Changing an antibody's interface with an RhsC domain protein

The target is an RhsC domain protein from Enterobacteriaceae: MGRLRTQTDAAGRTTEYSPDVVTGLITRITTPDGRASAFYYNHHSQLTSATGPDGLEIRREYDEWGL

The starting antibody Fv, numbered sequentially along each chain, is: VH: QVQLVQSGAEVKKPGASVKVSCKASGYSPDIYFINWMRQAPGQGLEWMGWILEDLGLTTYADKFQGRVTFTLDTSISTAYMELSRLRSDDTAVYYCARSKLGRASDMAFGIWGQGTLVTVSS VL: DVVMTQSPLSLPVTLGQPASISCRSSQSLLDDYGDTFLHWYLQKPGQSPQLLIYEVSNRASGVPDRFSGSGSGTDFTLKISRVEAEDVGVYYCMQRRFLPYTFGQGTKLEIK

This is the structural model for those sequences.
Amino acid sequence: MGRLRTQTDAAGRTTEYSPDVVTGLITRITTPDGRASAFYYNHHSQLTSATGPDGLEIRREYDEWGL
Amino acid sequence: QVQLVQSGAEVKKPGASVKVSCKASGYSPDIYFINWMRQAPGQGLEWMGWILEDLGLTTYADKFQGRVTFTLDTSISTAYMELSRLRSDDTAVYYCARSKLGRASDMAFGIWGQGTLVTVSS
Amino acid sequence: DVVMTQSPLSLPVTLGQPASISCRSSQSLLDDYGDTFLHWYLQKPGQSPQLLIYEVSNRASGVPDRFSGSGSGTDFTLKISRVEAEDVGVYYCMQRRFLPYTFGQGTKLEIK
């Protein structure tokens, strides 16, 4: 389980960044209102998909040479 | 090479709104935060917040909460910053800048737009 | 908000001489995971800011090795070993540990 990383404002509200414990790549961001995005990476540290608030999704496909 | 190109200068009256665009040129498979800053004449830089490209997640600095809105038009690779209820002390050059989603160390603001002067005067 | 205090605010320097800029934050920029969220930017006359140094001491791509950063916690230093004419501009430190992100007031470097 990756450790959380946070940025806190003067009112104590926190934006959370969840890095992968091995790679350090951010896998999730959660804003203080609970809205969030999640991110997925391949073994080459390339983004393969992401989800956003309100059900938004993106996908990236790469060939054997990372294109 | 990716560049950020902003819309042209604007002159507004107090109480109006302004919408500044920031268009990314060039292809990238990565996701970026688009950060917005402003710089009043002869003064330093002030961060206003960010929007997560393609996904629409936002964070606003408290000072601007309720007056600023960030939006995206992904079909033309363009981010927008709209600031409402303008006052004379909103006169500034407004910048967009990208940071790459990845490791926390990747997220410094590496590419900046050229800036957009917004002048608010009666 | 975290206050970033730079000194000096005006820095006239003779070409070829070293320059040093101090930045102090009102709170530690070292997080619980060992990262320090202090960056340096240069704004040349009439231009947008550009990244010089990220996370205290790492030079951004294309930045000459005469620029170096150091420091820890709340006290940070940017050094230029030999000032060149192209180094003229306003230098900003910036913290990204706390919201809102905040900049120092700027240090104007100029050739005397």

All structures and binding effects here are computed predictions, and none is an experimental measurement.

What happens on changing VL aspartate 35 to asparagine and VL tyrosine 101 to alanine?

Prediction: Binding is weaker than for the starting design. VL Asp35 forms a salt bridge with target Arg5, while VL Tyr101 lies against target Gln7 and hydrogen-bonds to it. The variant cannot be placed reliably on the target, so its contacts are unknown. Losing the charge, the ring or both could be responsible, and neither change is kept.

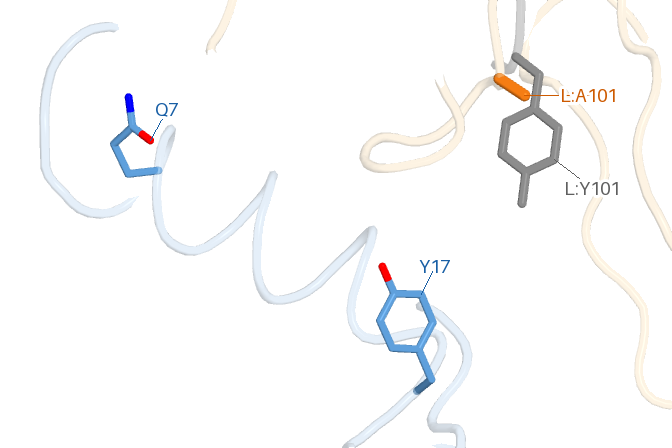
VL tyrosine 101 to alanine beside target Gln7 and Tyr17, with the old side chain gray, the new one orange and the target's residues blue. Here and below, any dashes link polar atoms that lie close in one sampled model; the text goes by what most predictions agree on, which may be fewer bonds.

What about changing VH leucine 52 to isoleucine?

Prediction: The variant is about level with the start. In CDR-H2, Leu52 rests against target Phe39, whereas isoleucine only grazes target Ile29, Ser37 and Phe39. New contacts from VH Leu55 to target Thr51 and VH Met107 to target Tyr17 may offset the looser fit. Leucine stays.

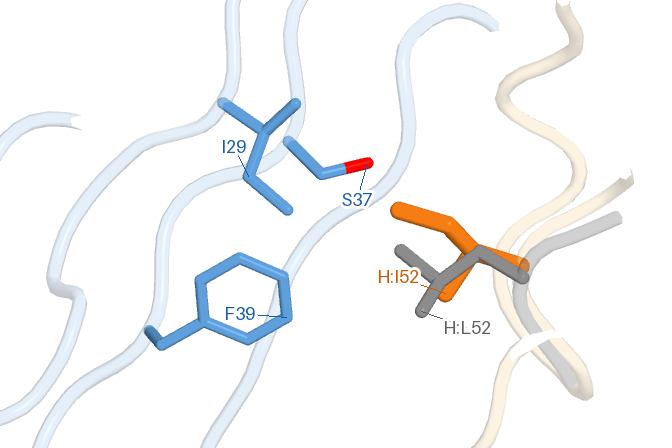
VH leucine 52 to isoleucine, with target Ile29, Ser37 and Phe39.

How does the design respond to changing VH aspartate 54 to phenylalanine and VH arginine 103 to lysine?

Prediction: The score is about the same. Position 54, in CDR-H2, trades a salt bridge with target Arg60 for hydrophobic contact with target Ile58. In CDR-H3, lysine still touches target Gly24 and Leu25 but lacks arginine's hydrogen bond to the backbone of target Thr23. The effects may be small or may cancel, and the start remains the best design so far.

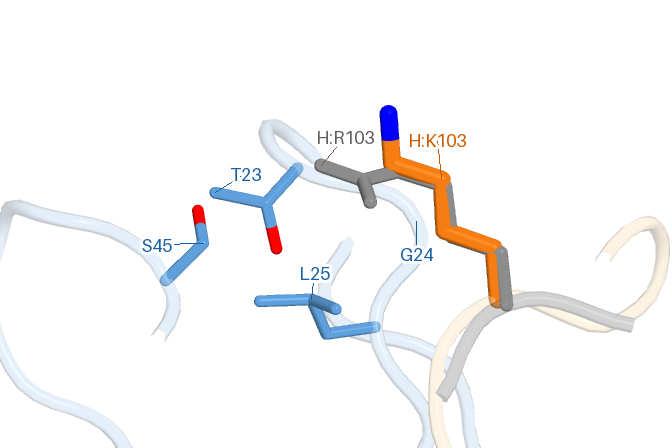
VH arginine 103 to lysine, with target Thr23, Gly24, Leu25 and Ser45.

What does changing VH isoleucine 31 to valine do?

Prediction: The variant comes out ahead. Ile31, in CDR-H1, touches target Phe39, Leu47 and Ile58, and valine retains only Leu47. However, VH Asp54 and Leu55 now reach target Ile58, and VH Leu55 also meets target Thr51. Trimming a carbon may let CDR-H2 settle onto this largely hydrophobic patch. This becomes the best design so far.

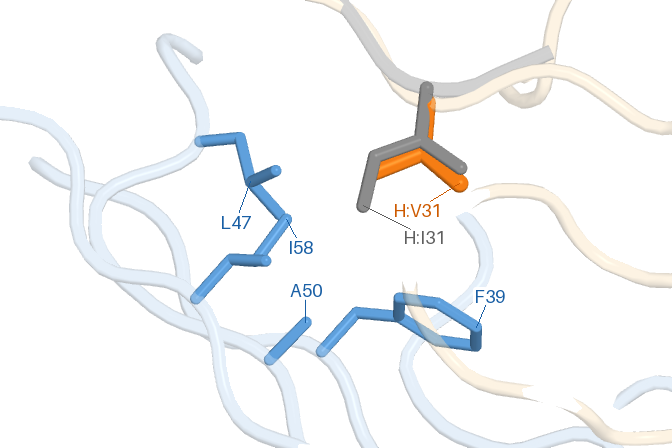
VH isoleucine 31 to valine, with target Phe39, Leu47, Ala50 and Ile58.

What if the next step changes VH leucine 52 to methionine and VL tyrosine 33 to tryptophan?

Prediction: This pair falls far behind the best design so far. Methionine keeps the contact with target Phe39 and adds Ser37. In CDR-L1, tryptophan still touches target Arg3 and Arg5 and reaches Pro19, but loses tyrosine's packing against target Leu4 and its hydrogen bond to that backbone. The bulky ring or the flexible methionine may fit poorly, but the step cannot separate them. Both are dropped.

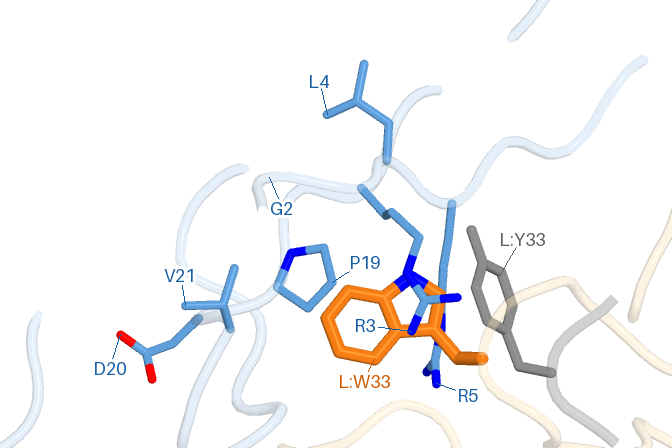
VL tyrosine 33 to tryptophan, with target residues including Arg3, Leu4, Arg5 and Pro19.

What comes of changing VH alanine 104 to valine and VL phenylalanine 37 to tyrosine?

Prediction: The pair is superior by the score. Ala104, in CDR-H3, only brushes target Arg5 and Ile26, while valine sits against target Arg5 and Tyr17. VL position 37, in CDR-L1, just skims target Arg5 with either ring. Elsewhere, VH Val31 gains target Phe39 and VH Leu55 gains target Glu57, while VH Asp54 loses its salt bridge to target Arg60 and VH Arg103 leaves target Leu25. Valine filling spare room is a plausible explanation, though neither change is tested alone. Both carry forward.

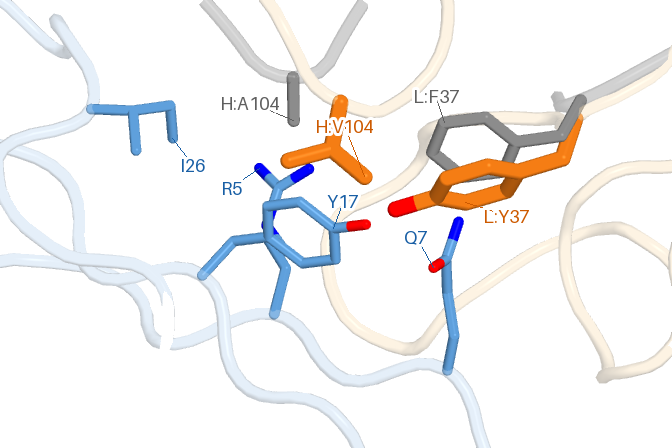
VH alanine 104 to valine and VL phenylalanine 37 to tyrosine, with target Arg5, Gln7, Tyr17 and Ile26.

How about changing VH aspartate 54 to valine and VH leucine 55 to tyrosine?

Prediction: Modelled binding is weaker. Position 54 touches target Ile58 either way. Tyrosine adds contacts with target Ser37, Pro53 and Leu56 and hydrogen-bonds to the target backbone at Ala50 and Leu56, but gives up leucine's contacts with target Phe39, Glu57 and Ile58. VH Val31 also loses target Phe39. The gains, including some in CDR-H3, may not repay the lost hydrophobic packing, although valine could share the blame. Neither change stays.

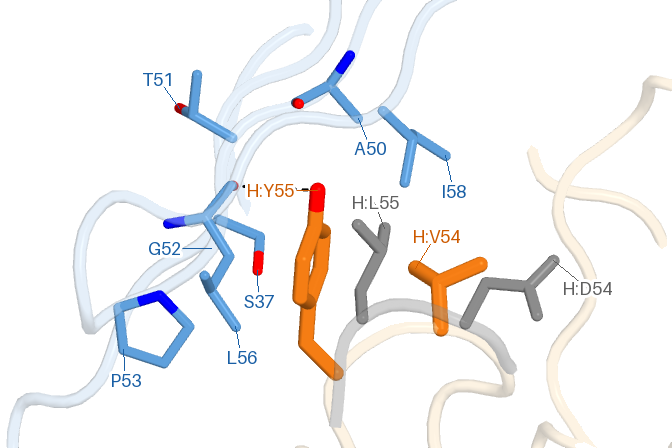
VH leucine 55 to tyrosine and VH aspartate 54 to valine, with target residues including Ser37, Ala50, Leu56 and Ile58.

What follows from changing VH valine 104 to leucine and VL leucine 99 to arginine?

Prediction: The variant is inferior by the score. Leucine touches target Arg5 and Tyr17, as valine does. In CDR-L3, arginine preserves the contacts with target Gln7, Thr8 and Asp9 and adds hydrogen bonds to target Thr15 and the Arg13 backbone. Contacts elsewhere shift both ways, with CDR-H2 losing some at target Glu57 and Ile58. The contacts do not clearly explain the result, and both changes are set aside.

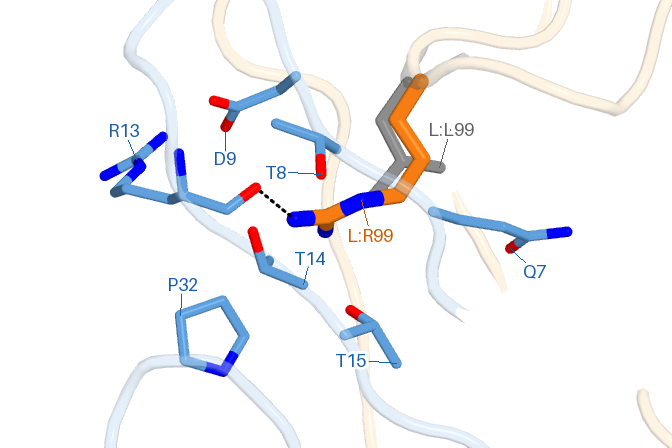
VL leucine 99 to arginine, with target residues including Gln7, Thr8, Asp9, Arg13 and Thr15.

What is the effect of changing VH methionine 107 to glutamine?

Prediction: Computed binding is essentially unchanged. Met107, in CDR-H3, lies against target Tyr17, while the more polar glutamine only grazes target Tyr17 and Ile26. Nearby, VH Gly102 and Arg103 gain hydrogen bonds to the target backbone, but VH Val31 and Leu55 lose some packing. These shifts may balance out, and methionine is retained.

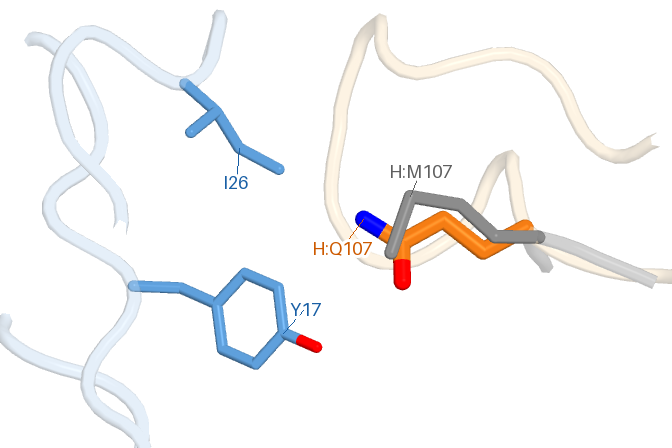
VH methionine 107 to glutamine, with target Tyr17 and Ile26.

What happens on changing VL arginine 96 to asparagine?

Prediction: Modelled binding is stronger. This CDR-L3 position hydrogen-bonds to target Gln7 through its backbone with either side chain. Farther away, VH Leu57 gains target Ser37 and VH Leu101 gains target Ile29. The local contact does not explain the improvement, though removing a positive charge may suit a stretch of target that carries Arg3, Arg5 and Arg13. Asparagine joins the best design so far.

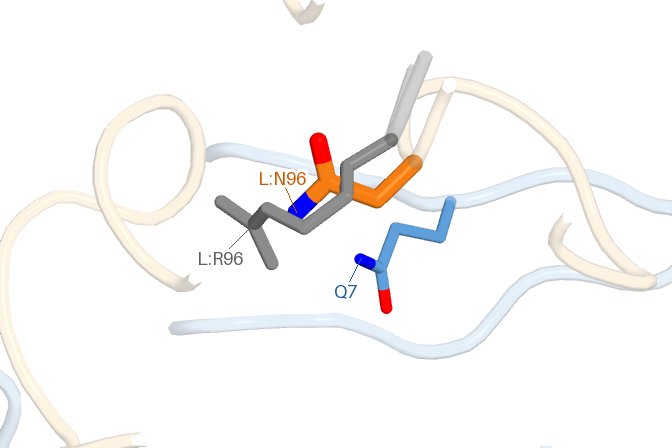
VL arginine 96 to asparagine, with target Gln7.

What does changing VH leucine 101 to phenylalanine do?

Prediction: The design comes out behind. Both residues, in CDR-H3, touch the hydrophobic patch of target Ile26, Ile29 and Phe39, but with phenylalanine present, VH Leu57 loses target Ser37. The larger, rigid ring may nudge its neighbours out of place without finding a new partner. Leucine stays.

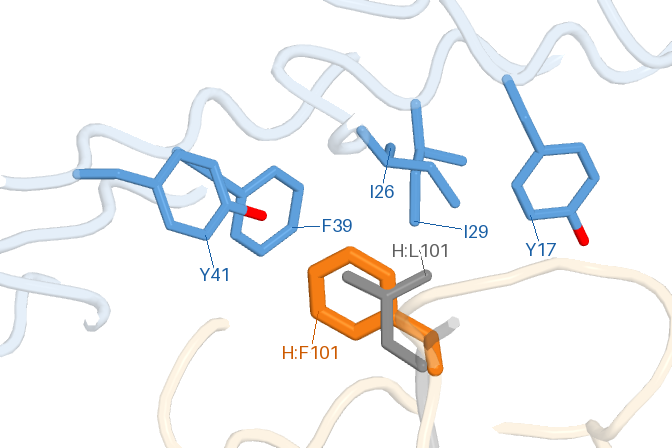
VH leucine 101 to phenylalanine, with target Tyr17, Ile26, Ile29, Phe39 and Tyr41.

How does the design respond to changing VH glycine 56 to leucine?

Prediction: It is inferior to the best design so far by the score. This CDR-H2 glycine only skims target Arg35, Pro53 and Leu56. Leucine makes fuller contact with target Leu56, but VH Leu55 loses target Glu57, and VH Leu57 loses target Ala36 and Ser37. Glycine allows backbone shapes that other residues resist, which may help seat the flanking leucines. It is kept.

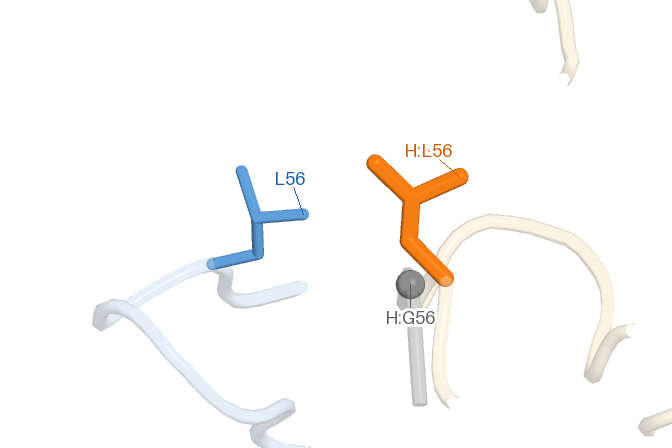
VH glycine 56 to leucine, with target Leu56.

What about changing VL tyrosine 37 to threonine and VL arginine 97 to lysine?

Prediction: Binding is expected to be weaker. Threonine loses tyrosine's light touch on target Arg5, while lysine, in CDR-L3, brushes target Thr6, Gln7 and Thr8 much as arginine does. VL Tyr33 gains a hydrogen bond to the target Arg3 backbone, but VL Asp35 loses its salt bridge to target Arg5 and VH Val104 leaves target Tyr17. The ring at VL 37 may brace its neighbours, though lysine's part cannot be excluded. Both changes are dropped.

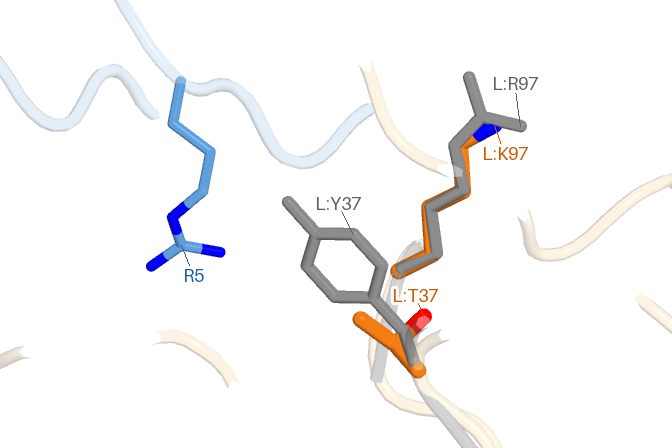
VL arginine 97 to lysine and VL tyrosine 37 to threonine, with target Arg5.

What comes of changing VL tyrosine 33 to glutamine?

Prediction: The two designs are roughly tied. In the best design so far, VL Tyr33 touches target Gly2, Arg3 and Arg5 and hydrogen-bonds to the Gly2 backbone. Glutamine still lies against both arginines and hydrogen-bonds instead to target Arg5 and the Leu4 backbone. One set of polar contacts seems to substitute for the other, and tyrosine remains.

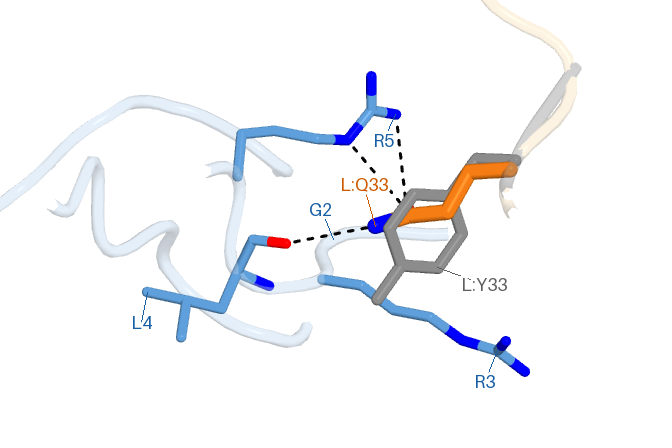
VL tyrosine 33 to glutamine, with target Gly2, Arg3, Leu4 and Arg5.

What is the effect of changing VL tyrosine 33 to phenylalanine?

Prediction: The score hardly moves. Without its hydroxyl, the ring loses both its hydrogen bond and its packing with target Gly2 but stays against target Arg3 and Arg5. That suggests the hydrogen bond contributes little. The change is not carried forward.

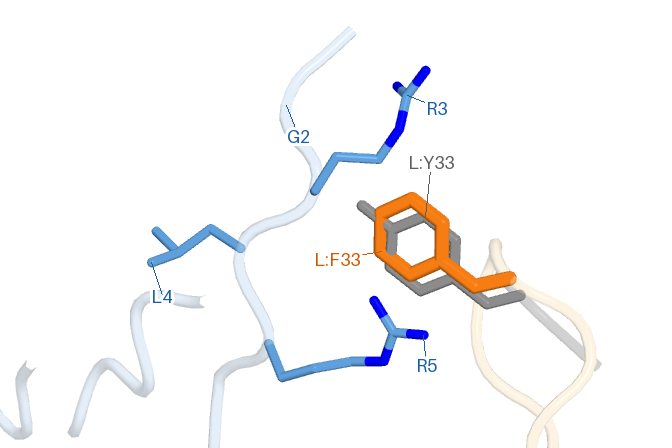
VL tyrosine 33 to phenylalanine, with target Gly2, Arg3, Leu4 and Arg5.

The best design overall comes out far ahead of the start in the prediction, and its interface is modelled with confidence. It combines VH isoleucine 31 to valine, VH alanine 104 to valine, VL phenylalanine 37 to tyrosine and VL arginine 96 to asparagine.

Its sequence is: VH: QVQLVQSGAEVKKPGASVKVSCKASGYSPDVYFINWMRQAPGQGLEWMGWILEDLGLTTYADKFQGRVTFTLDTSISTAYMELSRLRSDDTAVYYCARSKLGRVSDMAFGIWGQGTLVTVSS VL: DVVMTQSPLSLPVTLGQPASISCRSSQSLLDDYGDTYLHWYLQKPGQSPQLLIYEVSNRASGVPDRFSGSGSGTDFTLKISRVEAEDVGVYYCMQNRFLPYTFGQGTKLEIK

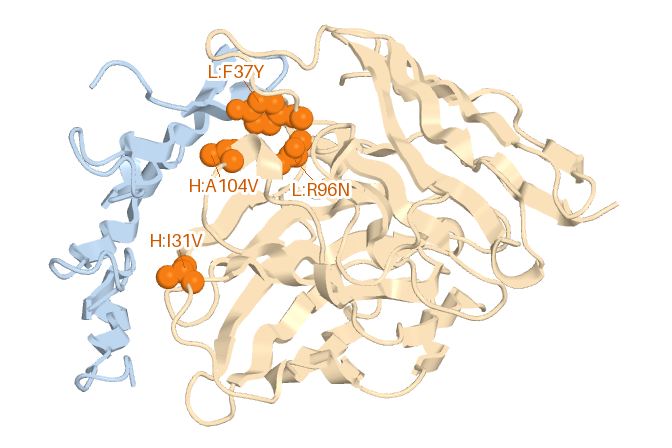
The whole final complex, with the target pale blue, the binder pale orange and the side chains that differ from the start as orange spheres.

For this target, the predictions favor modestly sized hydrophobic side chains over its Ile26, Ile29, Phe39, Leu47 and Ile58. VH Val31, Leu52, Leu55 and Leu101 gather around target Phe39, while VH Phe33 and Leu57 cover target Ile29. Single changes support valine over isoleucine at VH 31, leucine over phenylalanine at VH 101 and glycine over leucine at VH 56.

Along the target's polar strand from Arg5 to Asp9, the favored design uses charge and hydrogen bonds. VL Asp31 and Asp35 pair with target Arg5, VL Asn96 and Tyr101 bond to target Gln7, and the backbone of VL Leu99 pairs with that of target Thr8. Asparagine is preferred to arginine at VL 96, and VH Val104 and VL Tyr37 are favored as a pair. There is latitude at VL 33 for glutamine or phenylalanine, at VH 52 for isoleucine and at VH 107 for glutamine.

The predictions argue against extra bulk at VH 31, 56 and 101. With less certainty, because these changes come in pairs, they also discourage removing the charge at VL 35 or the rings at VL 37 and 101, placing methionine at VH 52 or valine at VH 54, and enlarging VH Leu55, VH Val104, VL Tyr33 or VL Leu99. On this surface, a bigger side chain often reaches new target residues in a design whose predicted binding is nonetheless weaker.